# Substitutions in a nanobody designed against a DUF3008 protein

The target is a DUF3008 domain-containing protein from the bacterial FCB group, possibly represented here by a single domain.

Target sequence: MPEKTPEKPMTLAERKAKEREERTKLIRKAGKGDKKALKVLSGPPYHMKVFTPEEREEYMKQQAEQS

Starting nanobody: QVQLVESGGGLVQAGDSLRLSCAASGRTSSIFAMAWFRQAPGKEREFVAAIILEYLILYYADSVRGRFTISKDNAKNTVNLRMNSLKSEDTAIYYCAALRPKSPFTFPEADEYDYWGQGTQVTVSS

Predicted structure:
């Protein structure tokens, strides 16, 4: 059987932490209006509904007027 | 110190719609995200949907995407879950949860949420 030198596998905890950090970074960029981050979060595997900063401002403005 | 109270649960027929609400009170300015989880008898608590309040970023479990909609109403400090095309598999106690700001974070992990409501029962009969 052919053998390859294995890379050191990440533990489950390490993989979850890395995924969490990457998702956190994308979400913060999207919150600041980064269009690449908005597009990435909207597609697979995230499939999030993400408002642009202009849409958020309009939404928040309407909420304040109704209070 | 945040209190969450769910409402809107009930008994409905398969295919019906239902709207759940989660009212937040107390130090609501400290809430970064709110989510809905559900738990059927004998099962683990399951993520349903989340909303990041400031950014209006919405996230759904695959089993409900396209059928359920999470939204917020700042005038009432309320997050809503509109559930369409309900199935018997949606029968569960639905819990509202809230997450304070932290870094890093994830949404589908129940143990990351700081505040929980008491739950509201949704029963879908066929």
């Amino acid at each position: 059987m052919p053998e390859k030198t294995p890379e050191k596998p990440m533990t489950l905890a390490e993989r979850k932490a890395k995924e969490r950090e990457e998702r956190t970074k994308l979400i913060r960029k999207a919150g600041k209006g980064d269009k690449k981050a908005l597009k990435v979060l909207s597609g697979p595997p995230y499939h999030m509904k993400v408002f642009t900063p202009e849409e958020r401002e309009e939404y928040m403005k309407q909420q304040a007027e109704q209070s | 110190q945040v209190q969450l109270v769910e409402s809107g649960g009930g008994l409905v027929q398969a295919g019906d719609s239902l709207r759940l609400s989660c009212a937040a009170s107390g130090r609501t300015s400290s809430i970064f995200a709110m989510a809905w989880f559900r738990q059927a008898p004998g099962k683990e608590r399951e993520f349903v949907a989340a909303i990041i309040l400031e950014y209006l970023i919405l996230y759904y479990a695959d089993s409900v995407r396209g059928r359920f909609t999470i939204s917020k109403d700042n005038a009432k400090n309320t997050v809503n879950l509109r559930m369409n095309s309900l199935k018997s598999e949606d029968t569960a106690i639905y819990y509202c949860a809230a997450l304070r700001p932290k870094s890093p974070f994830t949404f589908p992990e129940a143990d990351e949420y700081d505040y929980w409501g008491q739950g509201t029962q949704v029963t879908v009969s066929s």

Numbering is sequential along each chain and follows no antibody scheme. The site spans a basic helical stretch (target Arg20 to Gly31), a loop (Tyr46 to Phe51) and a later helical stretch from Arg56 onward. The nanobody's CDR3 mainly faces the first stretch, while CDR2 and nearby framework residues cover the rest.

All structures and outcomes are model predictions, and experiments might show different effects. Each mutant is made from, and compared with, the best design so far, called the incumbent. Substitutions are always in the binder.

## 1. Phe105Ser

Phe105Ser underperforms the starting design in silico. The CDR3 phenylalanine rests against target Thr24 and Ile27 and makes a backbone hydrogen bond to Thr24. The mutant cannot be placed reliably, suggesting that small, polar serine is a poor replacement for this nonpolar cover.

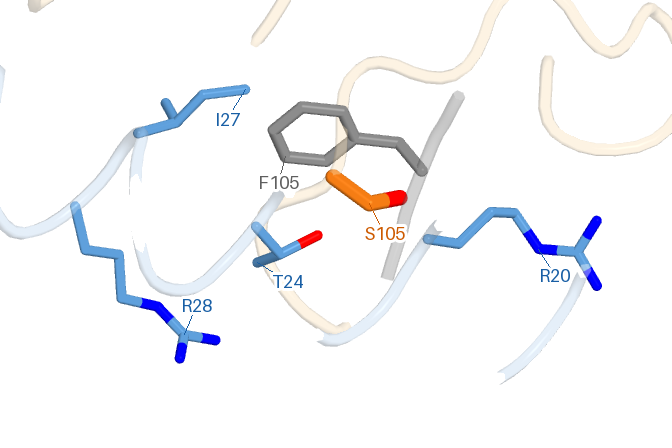
Phe105Ser near target Arg20, Thr24, Ile27 and Arg28, with the old side chain gray, the new one orange and target residues blue. Each close-up shows one of several predicted models, with close polar atoms joined by dashes; the description keeps to bonds found in a majority of the models.

## 2. Pro104Thr

Pro104Thr is predicted to bind far more tightly and becomes the incumbent. Threonine keeps proline's contact with target Arg20, though not its backbone hydrogen bond there or its contact with Thr24. Binder Lys102 and Ser103 gain backbone hydrogen bonds to target Arg28, and binder Thr106 bonds to Arg23. Removing proline's ring may let CDR3 settle better against the helix.

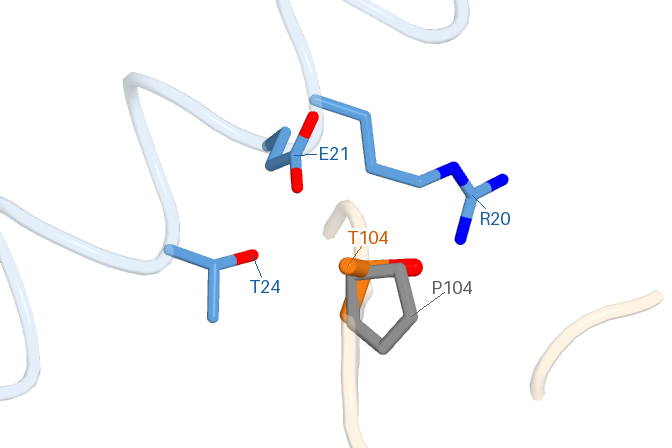
Pro104Thr with target Arg20, Glu21 and Thr24.

## 3. Ile57Arg

Ile57Arg is far inferior by the score. This CDR2 isoleucine lies against target Met48 and Val50, and the mutant has no dependable binding mode. A charge is probably costly on this hydrophobic patch.

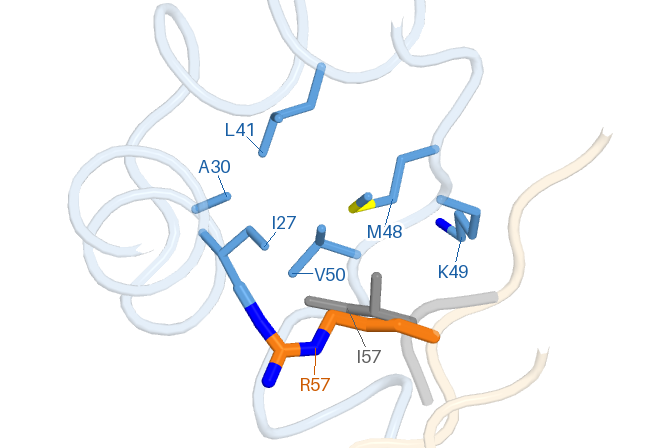
Ile57Arg with target Ile27, Ala30, Met48 and Val50.

## 4. Leu56Arg, Ile57His, Leu58Ser

The mutant combining Leu56Arg, Ile57His and Leu58Ser is expected to be a much weaker binder. The original CDR2 residues cover target Met48 through Phe51, plus Arg56, Tyr59 and Met60. With all three polar, the complex is uncertain. Lost hydrophobic contact is the likely cause, although the individual effects are inseparable.

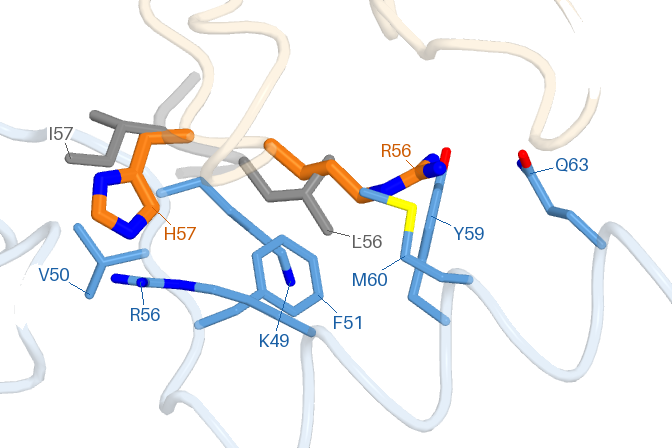
Leu56Arg and Ile57His, laid onto the earlier design's pose, with target Val50, Phe51, Arg56 and Tyr59.

## 5. Tyr55Asn, Phe105Tyr, Glu112Met

Together, Tyr55Asn, Phe105Tyr and Glu112Met underperform by a wide margin in silico. They remove a CDR2 ring from target Ile27 and Gly31, add a hydroxyl near Thr24 and Ile27, and eliminate the acid paired with Arg20. No trustworthy pose emerges, and any of the three could be responsible.

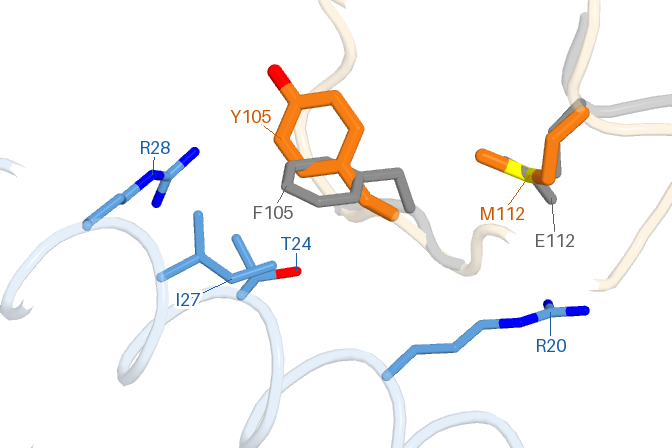
Phe105Tyr and Glu112Met with target Arg20, Thr24, Ile27 and Arg28.

## 6. Lys102Trp, Thr106Asp

Lys102Trp with Thr106Asp is about level by the score and is not carried forward. Tryptophan preserves the backbone hydrogen bond to target Arg28. Aspartate turns a hydrogen bond with target Arg23 into a salt bridge, and binder Phe105 gains a backbone bond to that arginine. The effects may be small or may cancel.

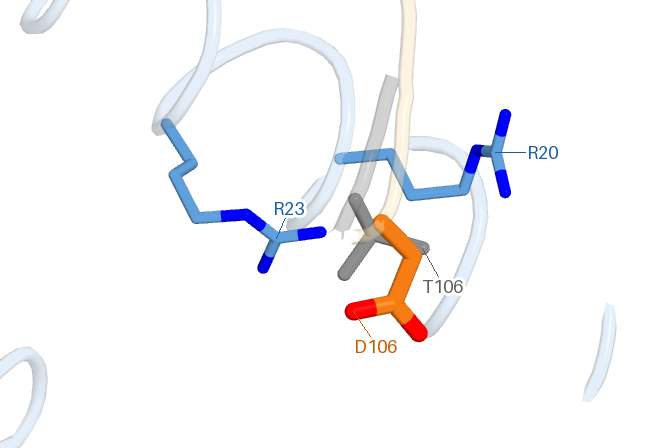
Thr106Asp with target Arg20 and Arg23.

## 7. Leu58Ile, Ser103Leu, Thr106Asp

Leu58Ile, Ser103Leu and Thr106Asp jointly outperform the incumbent in silico, and all are retained. Ile58 keeps the main-chain pairing with target Lys49 but leaves Phe51. Leu103 maintains the backbone bond to target Arg28, and Asp106 bridges to Arg23. Binder Ile57 and Thr104 also reach target Ile27 and Thr24, respectively. The same salt bridge brings no net gain in mutant 6, so it cannot simply take the credit.

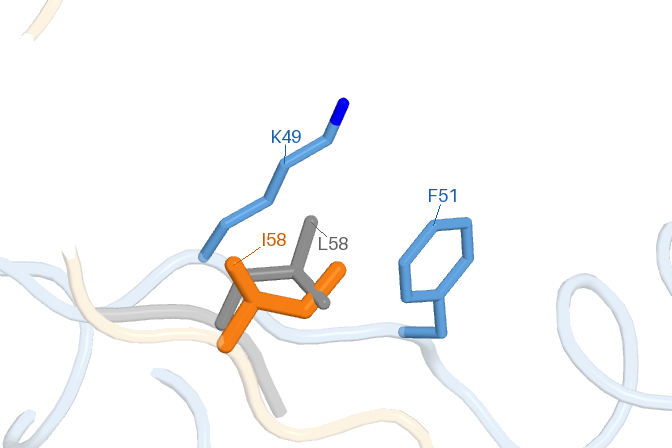
Leu58Ile with target Lys49 and Phe51.

## 8. Tyr55Phe, Leu56Tyr, Phe107Leu

With Tyr55Phe, Leu56Tyr and Phe107Leu, the nanobody is predicted to bind far more weakly. Phe55 loses target Ile27, and Leu107 no longer holds target Met48. Tyr56 keeps leucine's partners, but framework Lys72 loses its backbone hydrogen bond to target Tyr59. Thinner hydrophobic coverage plausibly contributes.

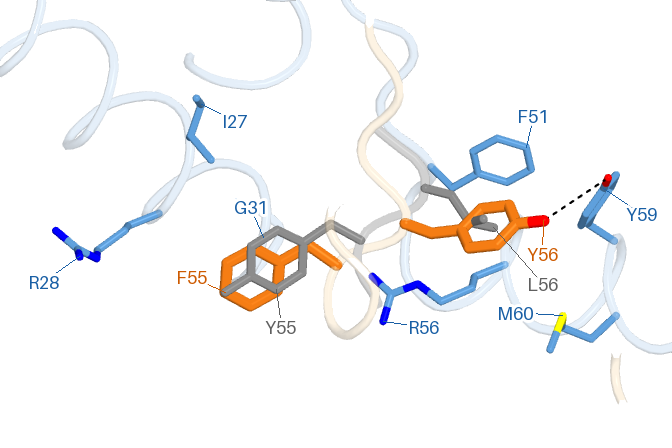
Leu56Tyr and Tyr55Phe with target Ile27, Gly31, Phe51, Arg56 and Tyr59.

## 9. Leu56Tyr

Leu56Tyr alone is inferior by the score. Tyrosine adds target Met60 to leucine's contacts with target Phe51, Arg56 and Tyr59, yet the bond from binder Lys72 to target Tyr59 disappears again. The larger ring may push the neighboring framework away from the helix.

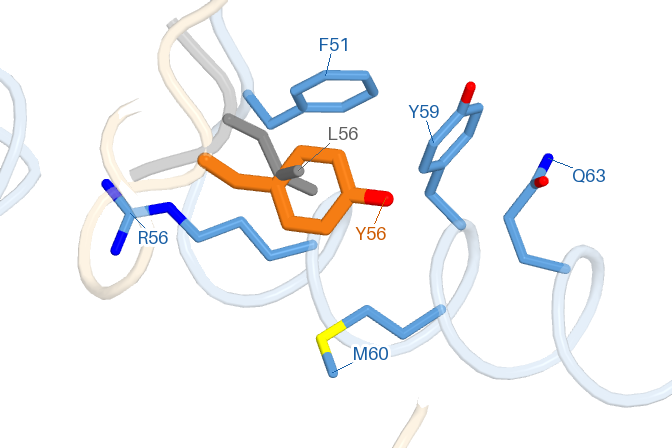
Leu56Tyr with target Phe51, Arg56, Tyr59 and Met60.

## 10. Leu53Phe, Tyr59Asn

The Leu53Phe and Tyr59Asn mutant is expected to be a weaker binder. In CDR2, position 53 loses its marginal contact with target Met60, while Asn59 still meets target Met48. Binder Lys72 and Phe107 lose contact with Met60 and Met48, respectively, so poorer coverage of both methionines may be the cause.

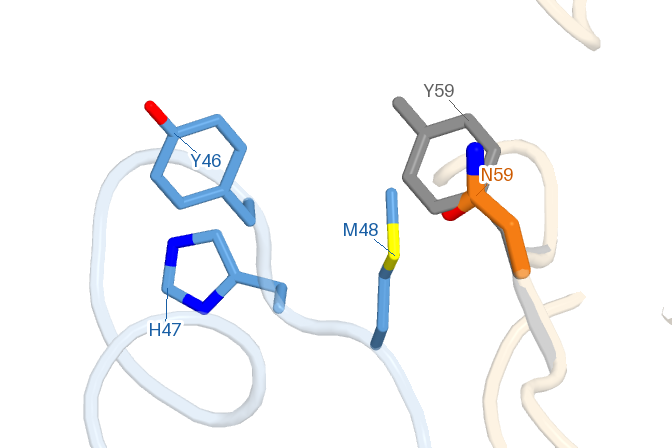
Tyr59Asn with target Tyr46, His47 and Met48.

## 11. Tyr55Trp, Glu112Asp

Tyr55Trp with Glu112Asp is superior by the score, giving a new incumbent. Tryptophan keeps tyrosine's contacts with target Ile27, Gly31 and Arg56 and extends to Arg28. The shorter Asp112 preserves the salt bridge with target Arg20. Binder Ile57 shifts from target Ile27 to Ala30, and binder Thr104 leaves Thr24. The broader ring may cover the helix better, but neither substitution is tested alone.

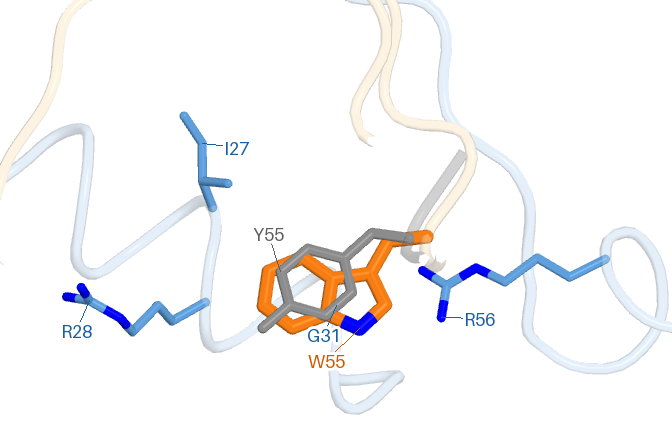
Tyr55Trp with target Ile27, Arg28, Gly31 and Arg56.

## 12. Leu53His, Asp106Phe

Leu53His with Asp106Phe underperforms in silico. Histidine, like leucine, only grazes target Met60, and binder Lys72 loses that contact. Phenylalanine lies against target Arg23 but cannot form aspartate's salt bridge, a plausible source of the decline.

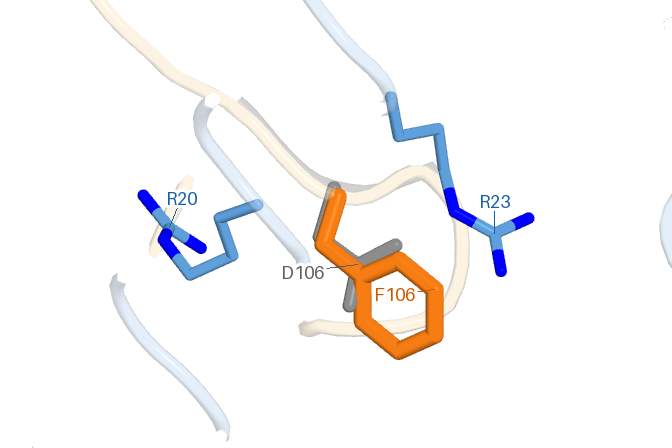
Asp106Phe with target Arg20 and Arg23.

## 13. Leu56Tyr, Leu103His

Pairing Leu56Tyr with Leu103His yields a mutant predicted to bind more weakly. His103 retains the backbone bond to target Arg28, while Tyr56 exchanges target Tyr59 for Met60. Framework Lys72 and Asn74 lose their hydrogen bonds to target Tyr59 and Gln63, consistent with crowding at position 56.

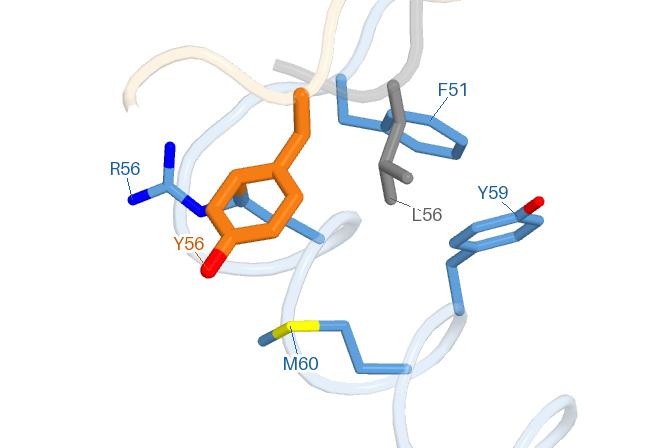
Leu56Tyr with target Phe51, Arg56, Tyr59 and Met60.

## 14. Leu56Tyr, Thr104Tyr

Leu56Tyr with Thr104Tyr is far inferior by the score. The same two framework bonds are lost. In the incumbent, Thr104 now touches target Glu21 and makes both a backbone and a side-chain hydrogen bond to Arg20. Tyrosine loses the side-chain bond, which may compound the cost of Tyr56.

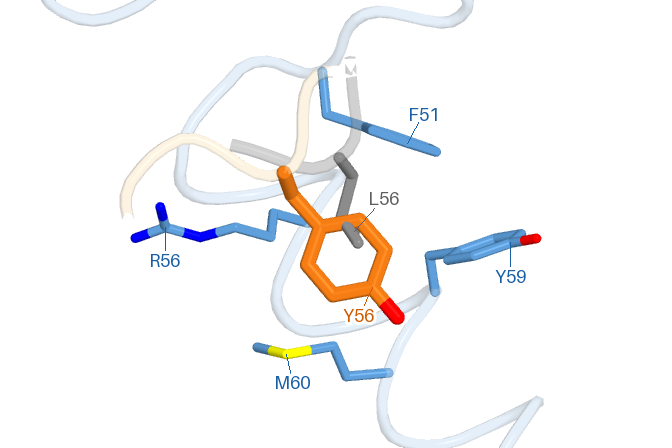
Leu56Tyr with target Phe51, Arg56, Tyr59 and Met60.

## 15. Leu103Val, Phe107Tyr

A weaker binder is expected from Leu103Val with Phe107Tyr. Valine keeps the backbone bond to target Arg28, but Tyr107 retains only Met48 of phenylalanine's two target partners, losing Ile27. Binder Ile57 and Asn74 also ease away from target Val50 and Gln63. The added hydroxyl may fit poorly in these nonpolar surroundings.

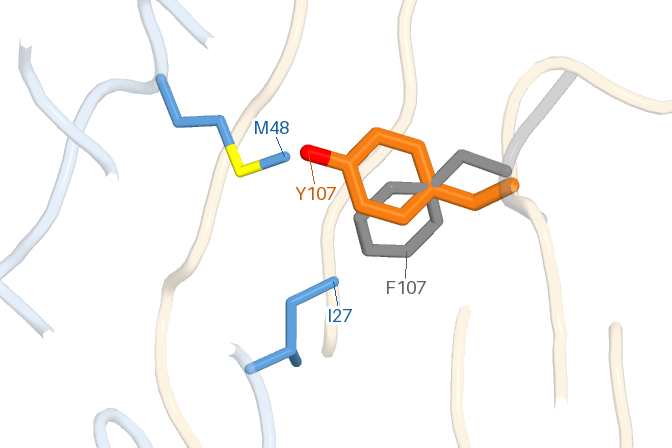
Phe107Tyr with target Ile27 and Met48.

## 16. Ile58Tyr, Asp106Ser

The Ile58Tyr and Asp106Ser mutant underperforms heavily in silico. Tyrosine keeps the pairing with target Lys49 and reaches Phe51, but serine gives up the Arg23 salt bridge. Framework Arg65 and Lys72 lose hydrogen bonds to target His47 and Tyr59. Both the missing charge and the extra CDR2 bulk could contribute.

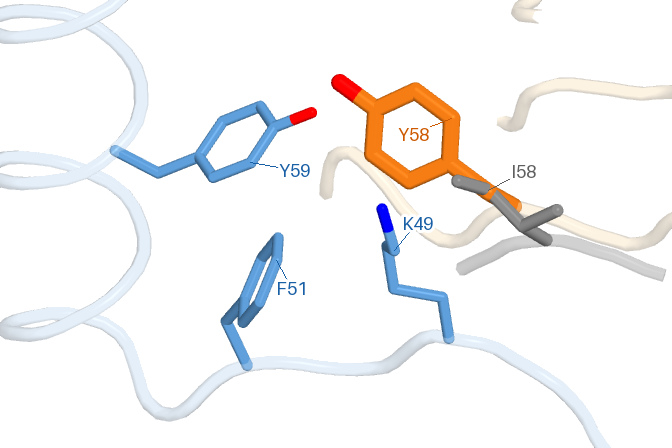
Ile58Tyr with target Lys49, Phe51 and Tyr59.

## 17. Thr104Arg

Thr104Arg is predicted to bind more weakly. Arginine gains a salt bridge with target Glu21 but loses threonine's side-chain hydrogen bond to Arg20. That loss, or added positive charge beside an arginine-rich helix, may outweigh the new pair.

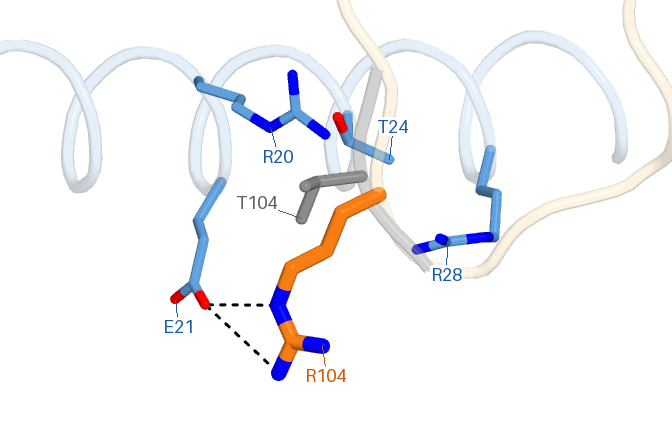
Thr104Arg with target Arg20, Glu21, Thr24 and Arg28.

## 18. Tyr59Phe

Tyr59Phe performs about the same in silico, so the incumbent stays. Either ring rests on target Met48, although the mutant lacks the hydrogen bond from binder Arg65 to the backbone of target His47. The hydroxyl appears dispensable.

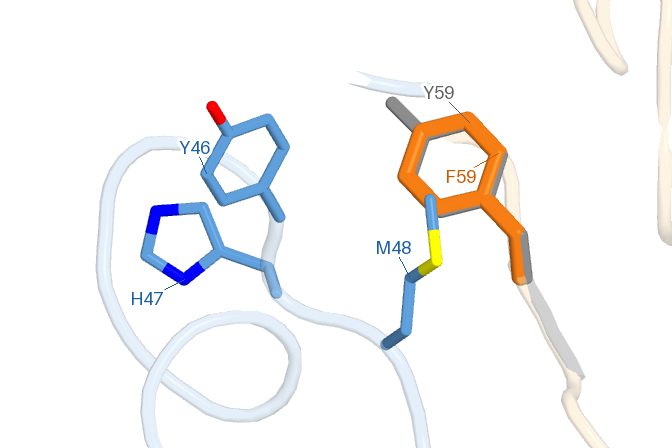
Tyr59Phe with target Tyr46, His47 and Met48.

## Final design

Mutant 11 is the best overall, carrying Tyr55Trp, Leu58Ile, Ser103Leu, Pro104Thr, Thr106Asp and Glu112Asp. Its interface is modelled with confidence, and it is predicted to bind far more tightly than the starting nanobody.

Final sequence: QVQLVESGGGLVQAGDSLRLSCAASGRTSSIFAMAWFRQAPGKEREFVAAIILEWLIIYYADSVRGRFTISKDNAKNTVNLRMNSLKSEDTAIYYCAALRPKLTFDFPEADDYDYWGQGTQVTVSS

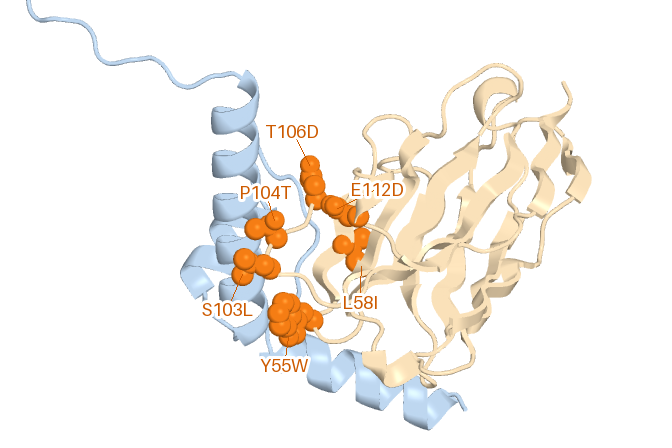
The final complex, with the target pale blue, the binder pale orange and side chains that differ from the start as orange spheres.

## What the target wants from a binder

The predictions favor a hydrophobic core. In CDR2, that means a large aromatic at 55 over target Ile27 and Gly31, aliphatic residues at 56 to 58 along target Met48 to Phe51, and either tyrosine or phenylalanine at 59. In CDR3, Phe105 and Phe107 cover target Thr24, Ile27 and Met48.

Along the basic helix, they favor a small polar residue at binder position 104, where threonine provides the one gain traceable to a single substitution. Acids at 106 and 112 pair with target Arg23 and Arg20, although their separate value is not established. Binder positions 102 and 103 engage target Arg28 through backbone bonds that survive varied side chains.

The predictions disfavor charged or small polar residues in the core, and proline or arginine at 104. They also disfavor tyrosine at 56, which adds contact in some mutants but consistently costs the framework its hydrogen bond to target Tyr59.